# A helical minibinder at the surface of TatC

Target, the preprotein translocase subunit TatC from Alphaproteobacteria (possibly a single domain of it): MKAERIDEASLRQLVESFYASVRADDRLGPIFNDAVDDWPAHIDRLVDFWSSVMLSSGRYKGQPVPVHMAHRDRITPDLFDHWLNLWSQTTDAVMVPAAAAALQDKAQRIAESLQLALFFRLGAPPVAGA

Starting binder, 73 residues: QNNDKYDYSEFSKKFGKQFLEVFIEIYKEAKKKTSDKEKLKKDKKEIKKKLEIVLRNLGVDPSKYLKELEKVQ

The site on the target included Phe49, Ser52 and Val53, a stretch from Tyr60 to Met69, and a helix running from Arg109 into a loop at Phe120 to Ala124. The binder's first helix lay across all these regions, with Phe11, Phe15, Phe19 and Phe23 facing the target. Its second helix followed the target from Leu122 back to Arg109.

Every structure here was predicted, and every judgment of binding was computed from those structures, not measured. Each variant was compared with the baseline, meaning the best design up to that point.

## The center of the interface and the binder's outer positions

The first substitution was Phe19Leu, at a position in the binder's first helix that rested against the target's Val65, Ser113, Leu114 and Ala117. Predicted binding was weaker. Leucine kept only Val65, while the binder's Phe15 shifted from Phe49 toward Leu114, its Val22 reached Ala117 and its Asn57 hydrogen-bonded to Glu112. These adjustments apparently could not replace a ring that spanned two parts of the target.

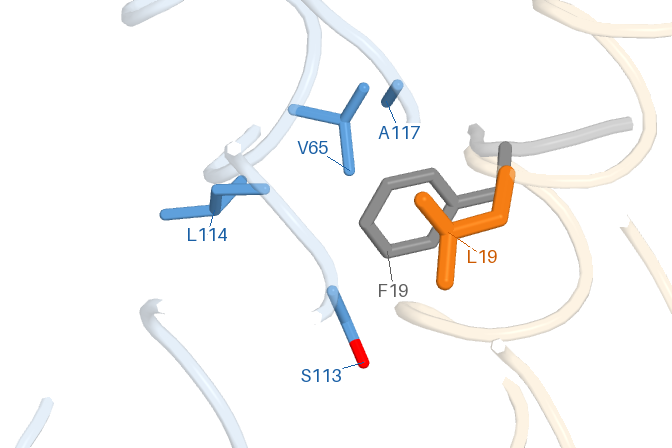
Phe19Leu beside Val65, Ser113, Leu114 and Ala117, with the old side chain in gray, the new one in orange and target residues in blue. Only one of the repeated predictions is pictured each time, with dashes for its possible hydrogen bonds; the text goes by what most predictions agree on, which may be fewer bonds.

Val54Asp changed a residue of the second helix that touched the target's Ser113 and Leu116 and made a backbone hydrogen bond to Ser113. This weakened predicted binding. Aspartate retained those contacts, and the binder's Ile53 replaced its Lys50 against Leu116. The likely cost was chemical, since a carboxylate beside a leucine gives up water with little in return.

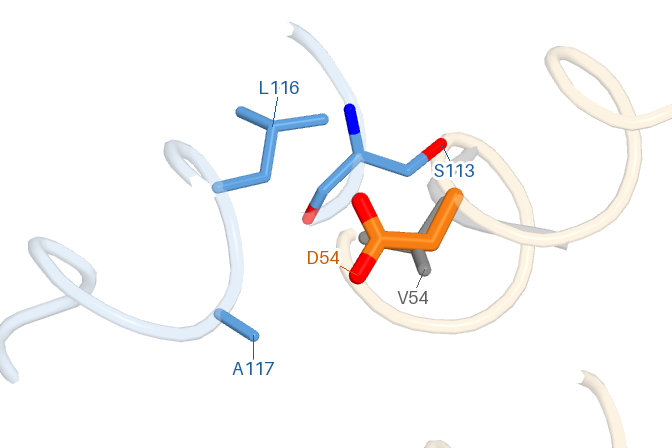
Val54Asp near the target's Ser113, Leu116 and Ala117.

Lys48Met and Lys67Glu came together, in the binder's second and third helices, where neither lysine had a lasting contact with the target. Predicted binding was essentially unchanged, and the baseline was retained. The new residues also stayed clear of the target, which probably explained the tolerance, although the binder's Ile26 lost touch with Leu122.

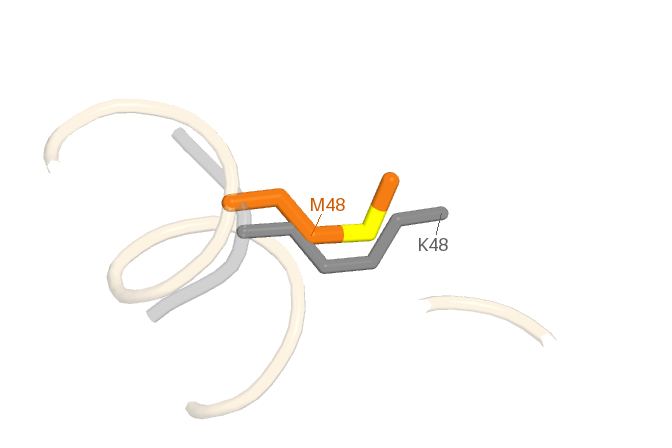
Lys48Met, with no target residue near enough to be drawn.

Phe19Tyr added a hydroxyl to the binder ring that lay among the target's Val65, Ser113, Leu114 and Ala117. The variant was predicted to bind more weakly. Tyrosine kept all these neighbors and gained a hydrogen bond to the backbone of Leu114, so the contacts alone did not explain the result. Possibly the bond failed to repay the cost of fitting a polar group into a snug, largely nonpolar space.

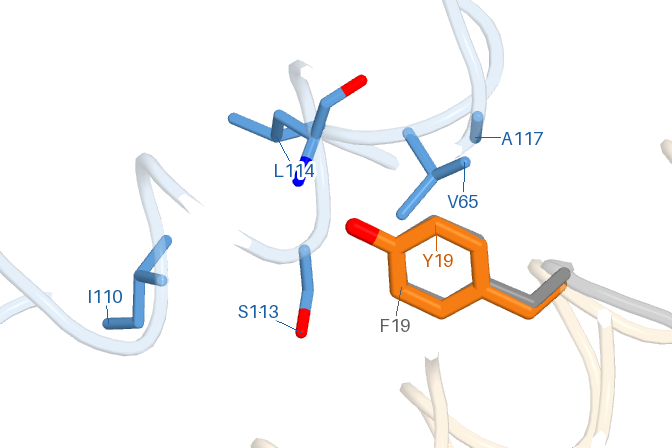
Phe19Tyr among the target's Val65, Ile110, Ser113, Leu114 and Ala117.

## Along the target's helix and the loop beyond it

The next variant combined Ile26Leu with Asn57Ser. The binder's Ile26 had touched the target's Phe120 and Leu122, while its Asn57 lay against Arg109 and hydrogen-bonded to both Arg109 and Ser113. Predicted binding became much weaker. Leu26 kept only Phe120, and Ser57 merely grazed Arg109, Glu112 and Ser113. Serine was probably too short to maintain the hydrogen bonds, but the effects of the two substitutions could not be separated.

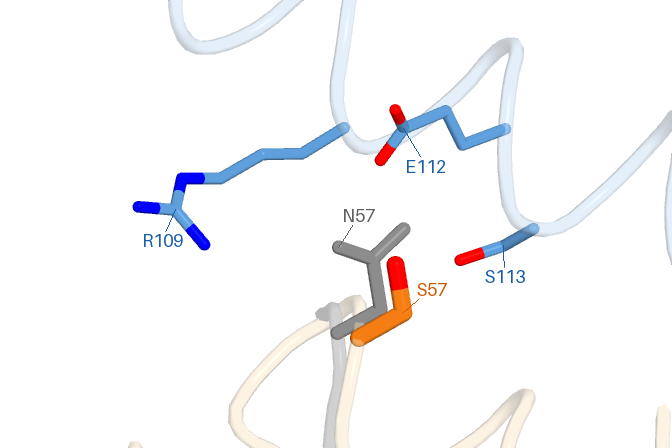
Asn57Ser beside the target's Arg109, Glu112 and Ser113.

Lys50Pro and Leu58Tyr both altered the binder's second helix. Lys50 had lain on the target's Leu116 and Phe120, and Leu58 on Arg109, Ile110 and Ser113. Together they gave weaker predicted binding. Proline kept the lysine's partners, but tyrosine lost Arg109. Elsewhere in the binder, Phe15 left Val65 and Ile110, Val22 moved from Met69 to Ala117, and Ile53 and Asn57 gained contacts. Either a proline straining the helix or a bulky ring displacing its neighbors could have been responsible.

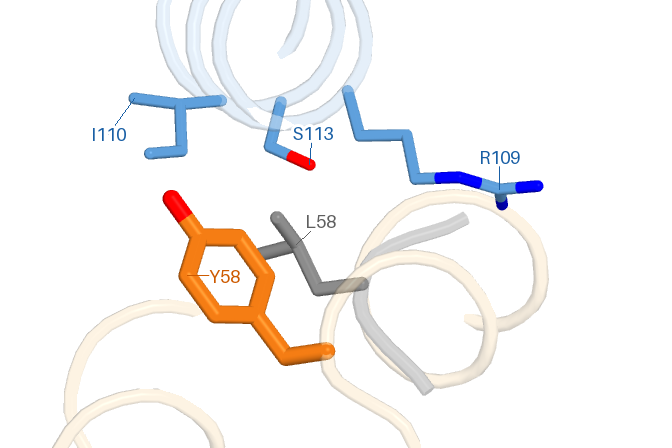
Leu58Tyr near the target's Arg109, Ile110 and Ser113.

Glu46Asp shortened a binder side chain that rested on the target's Phe120 and Leu122 and hydrogen-bonded to the backbone of Gly123. There was no appreciable change in predicted binding, so glutamate stayed. Aspartate lacked the hydrogen bond and only brushed Phe120 and Leu122, suggesting that these contacts at the rim contributed little.

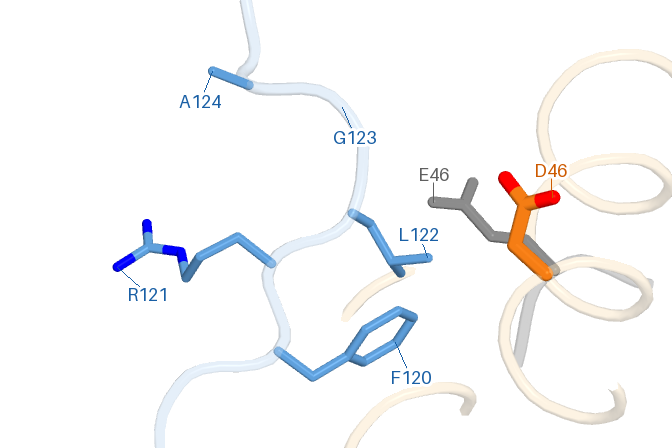
Glu46Asp beside the target's loop from Phe120 to Ala124.

Val54Glu placed a longer acid where the binder's valine met the target's Ser113 and Leu116. Predicted binding was far weaker, and the model could not place the binder reliably enough to read its contacts. As with aspartate, a negative charge probably suited this partly nonpolar patch poorly, and the target's nearby Glu112 may have added repulsion.

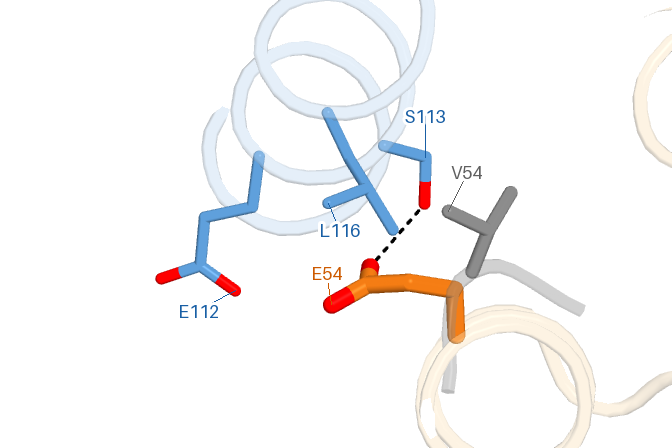
Val54Glu with the target's Glu112, Ser113 and Leu116.

Val54Ile lengthened the same binder residue, next to the target's Ser113 and Leu116, by one carbon. Predicted binding was stronger, and this variant became the baseline. Isoleucine kept both neighbors and also reached Ala117, although the backbone hydrogen bond to Ser113 disappeared and the binder's Phe15 lost Phe49. The extra carbon probably filled space that valine had left open, without the penalty of a charge.

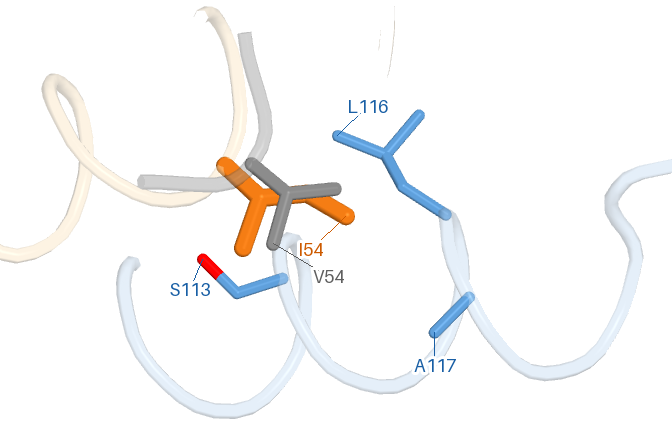
Val54Ile against the target's Ser113, Leu116 and Ala117.

## The Tyr60 to Pro66 stretch

Lys14Arg was paired with Glu38Lys. The binder's Lys14 had hydrogen-bonded to the backbone of the target's Tyr60 in the starting design, but in the current baseline neither it nor Glu38 held a consistent contact. Predicted binding stayed about level, and neither substitution was kept. Arg14 bonded to the Tyr60 backbone but also approached the target's positive Lys61, so attraction and repulsion may have canceled. Lys38 remained off the interface.

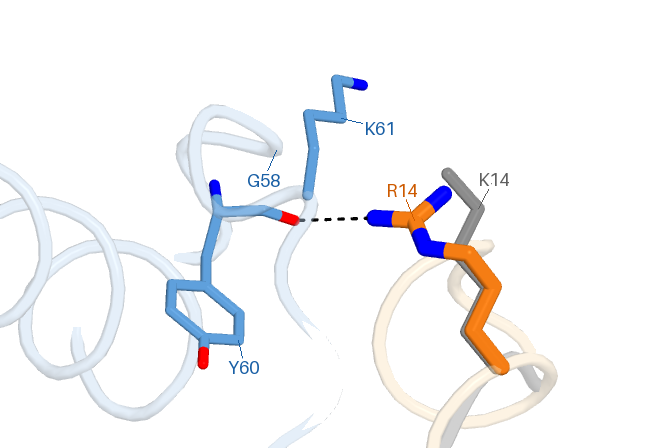
Lys14Arg near the target's Gly58, Tyr60 and Lys61.

Phe15Leu and Gln18Val changed positions a turn apart on the binder's first helix. Phe15 had sat against the target's Pro64, Val65 and Ile110, while Gln18 touched Gln63, Val65 and Pro66 and hydrogen-bonded to the Val65 backbone. The pair greatly weakened predicted binding. No dependable arrangement of the complex emerged. A smaller side chain at 15 and the absence of an amide at 18 could each have loosened the hold around Val65.

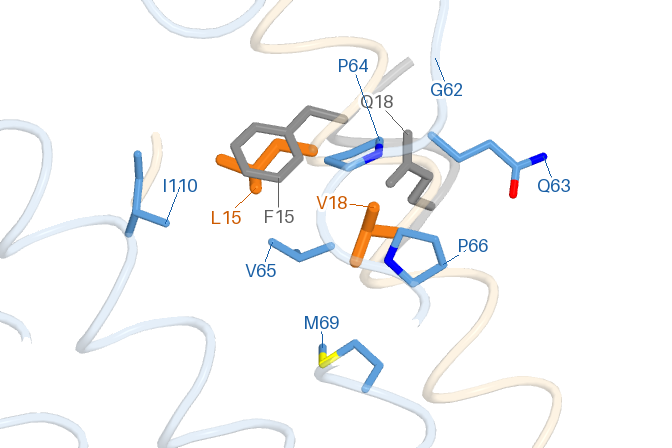
Gln18Val and Phe15Leu by the target's Gly62 to Pro66, Met69 and Ile110.

Phe15Tyr and Ile54Phe enlarged two binder residues, the first in contact with the target's Pro64, Val65 and Ile110, the second with Ser113, Leu116 and Ala117. Much weaker binding was predicted, and the binder's position was again uncertain. Crowding at either site was plausible, as was burial of the new hydroxyl, but neither substitution could be blamed individually.

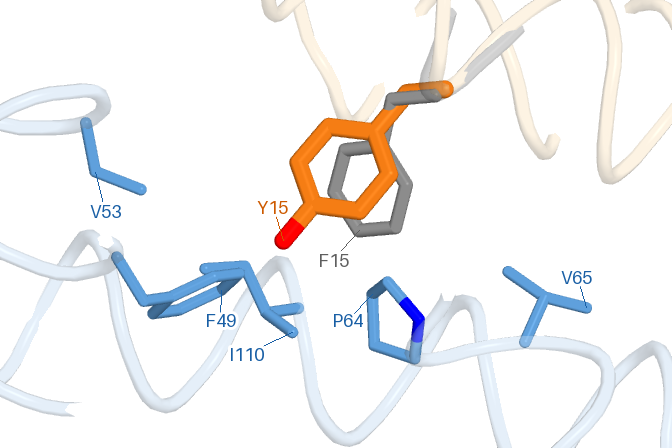
Phe15Tyr, with the variant overlaid on the earlier design's pose, near the target's Phe49, Val53, Pro64, Val65 and Ile110.

Gln18Val appeared again, now with Glu46Trp. The binder's Gln18 had lain along the target's Gln63, Val65 and Pro66, and its Glu46 along Phe120 and Leu122, with hydrogen bonds to the backbones of Val65 and Gly123 respectively. Predicted binding fell sharply. Both bonds vanished, Val18 lost Gln63 and the binder's Phe15 lost Val65, whereas Trp46 kept its loop neighbors and Ile54 gained a backbone hydrogen bond to Ser113. Because Glu46Asp had shed the Gly123 bond harmlessly, suspicion fell on position 18, though the bulk of tryptophan could not be excluded.

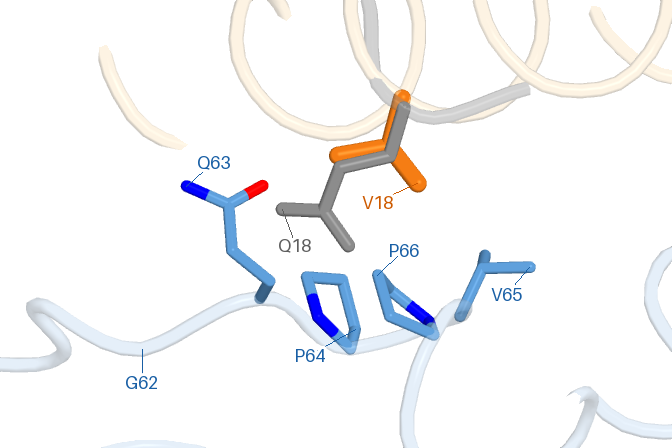
Gln18Val beside the target's Gly62, Gln63, Pro64, Val65 and Pro66.

## The binder's amino terminus and the surface around Ala117

Asn2Ser altered the loop at the start of the binder, where asparagine had no regular partner on the target. Predicted binding was similar, and the baseline stood. Serine found no partner either, as might be expected away from the interface.

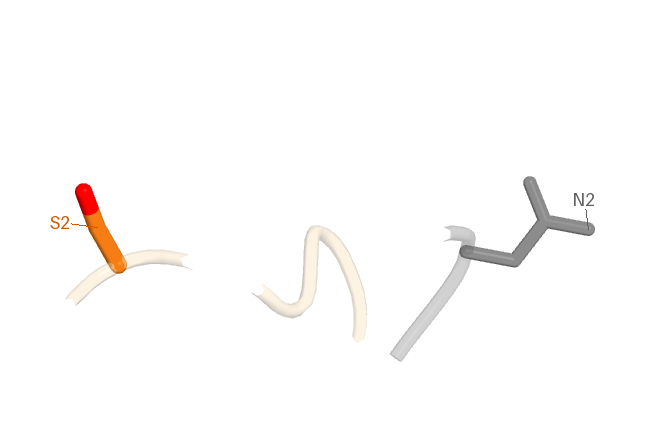
Asn2Ser, with the old binder overlaid on the new pose and no target residue close enough to show.

Phe19Tyr returned alongside Asp43Arg. The binder's Phe19 still met the target's Val65, Ser113, Leu114 and Ala117, and its Asp43 touched Leu122. This combination was predicted to bind far more weakly. Both new residues kept those neighbors, and Tyr19 hydrogen-bonded to the backbones of Ser113 and Leu114. The binder's Lys14 and Phe15 regained Tyr60 and Phe49, but its Glu46 and Asn57 no longer rested on Phe120 and Arg109. The hydroxyl probably contributed, given its earlier effect alone, while the share due to arginine remained unknown.

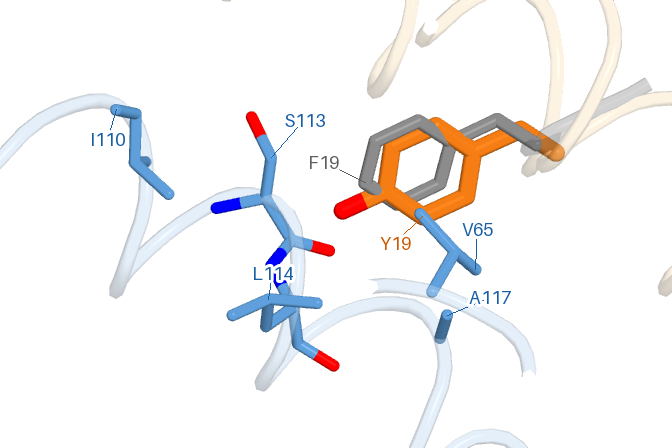
Phe19Tyr surrounded by the target's Val65, Ile110, Ser113, Leu114 and Ala117.

Asn3Met replaced another residue in the binder's opening loop that lacked a stable contact. It made no real difference to predicted binding and was not carried forward. Methionine did not settle on the target, so its nonpolar surface presumably went unused.

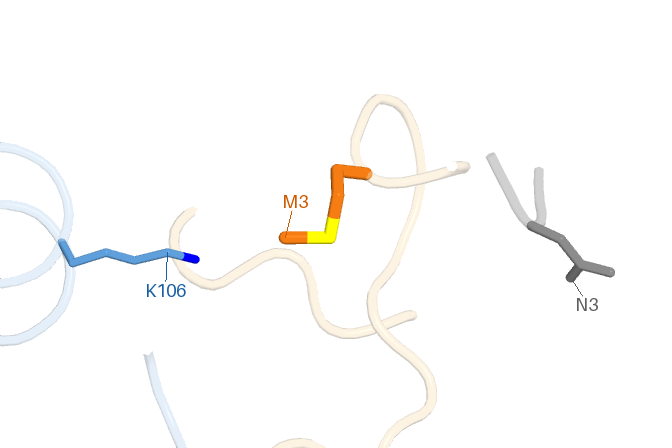
Asn3Met near the target's Lys106, with the old binder overlaid on the new pose.

Glu46Gln removed the charge from the binder residue that lay on the target's Phe120 and Leu122 and bonded to the Gly123 backbone. Predicted binding held steady, leaving the baseline in place. Glutamine preserved these contacts and added a hydrogen bond to the Arg121 backbone, while the binder's Lys14 drew near the like-charged Lys61. As with aspartate, the details of hydrogen bonding at this rim seemed to matter little.

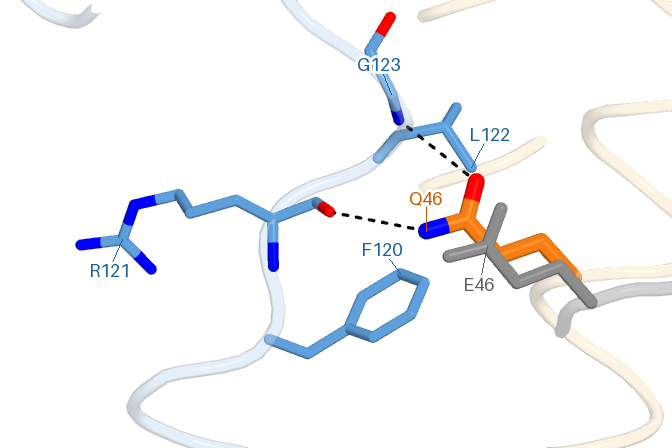
Glu46Gln beside the target's Phe120, Arg121, Leu122 and Gly123.

Lys14Arg was then combined with Ile26Tyr. The binder's Lys14 had no persistent contact, and its Ile26 touched the target's Phe120 and Leu122. Stronger binding was predicted, and both substitutions entered the baseline. Arg14 again bonded to the Tyr60 backbone close to Lys61. Tyr26 gave up Leu122, stayed against Phe120 and hydrogen-bonded to the backbone of Ala117. Since Lys14Arg had made little difference alongside Glu38Lys, tyrosine was the likelier source of the gain, but it was never tested alone.

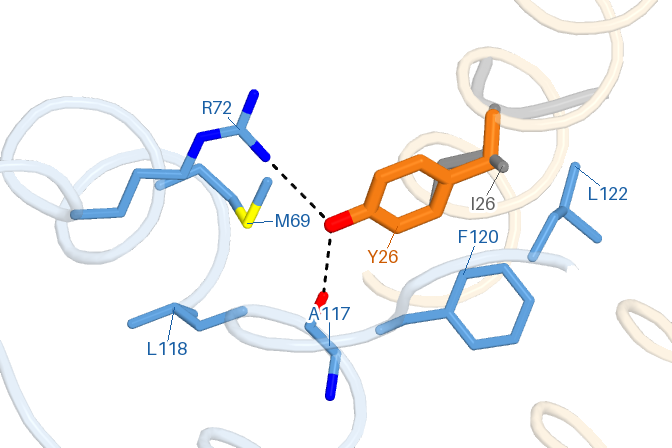
Ile26Tyr among the target's Met69, Arg72, Ala117, Leu118, Phe120 and Leu122.

## The whole interface

The best design carried Lys14Arg, Ile26Tyr and Val54Ile. Its interface was modelled with confidence, and its predicted binding was much stronger than that of the starting binder.

Final sequence: QNNDKYDYSEFSKRFGKQFLEVFIEYYKEAKKKTSDKEKLKKDKKEIKKKLEIILRNLGVDPSKYLKELEKVQ

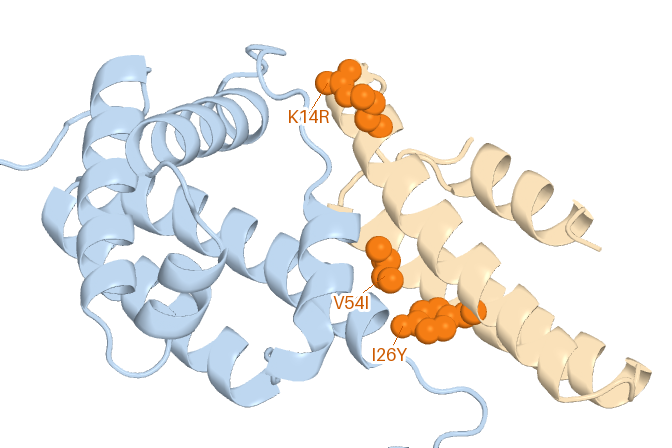
The final complex, with the target in pale blue, the binder in pale orange and the side chains that differ from the start as orange spheres.

The predictions favored a nonpolar center. Binder position 19 did best with phenylalanine bridging the target's Val65 and the helix around Leu114, ahead of both leucine and tyrosine. Position 54 did best with isoleucine against Leu116 and Ala117, and poorly with either acid. The binder's Phe11, Val22, Phe23 and Ile47 completed the nonpolar face but were never varied.

Around that center, the predictions favored keeping the binder's Phe15 and Leu58 against the target's Ile110, the amide of Gln18 at Val65 and the amide of Asn57 at Arg109 and Ser113. They also favored Tyr26 bonding to the Ala117 backbone, in company with Arg14. All this evidence came from paired substitutions, as did the cautions against proline at 50, phenylalanine at 54, arginine at 43 and tryptophan at 46.

Binder position 46 accepted glutamate, aspartate or glutamine, and the substitutions tried at 2, 3, 38, 48 and 67 left predicted binding about the same. Overall, the predictions favored close nonpolar fit in the middle and hydrogen bonds around it, and argued against bringing a charge or a hydroxyl into the center.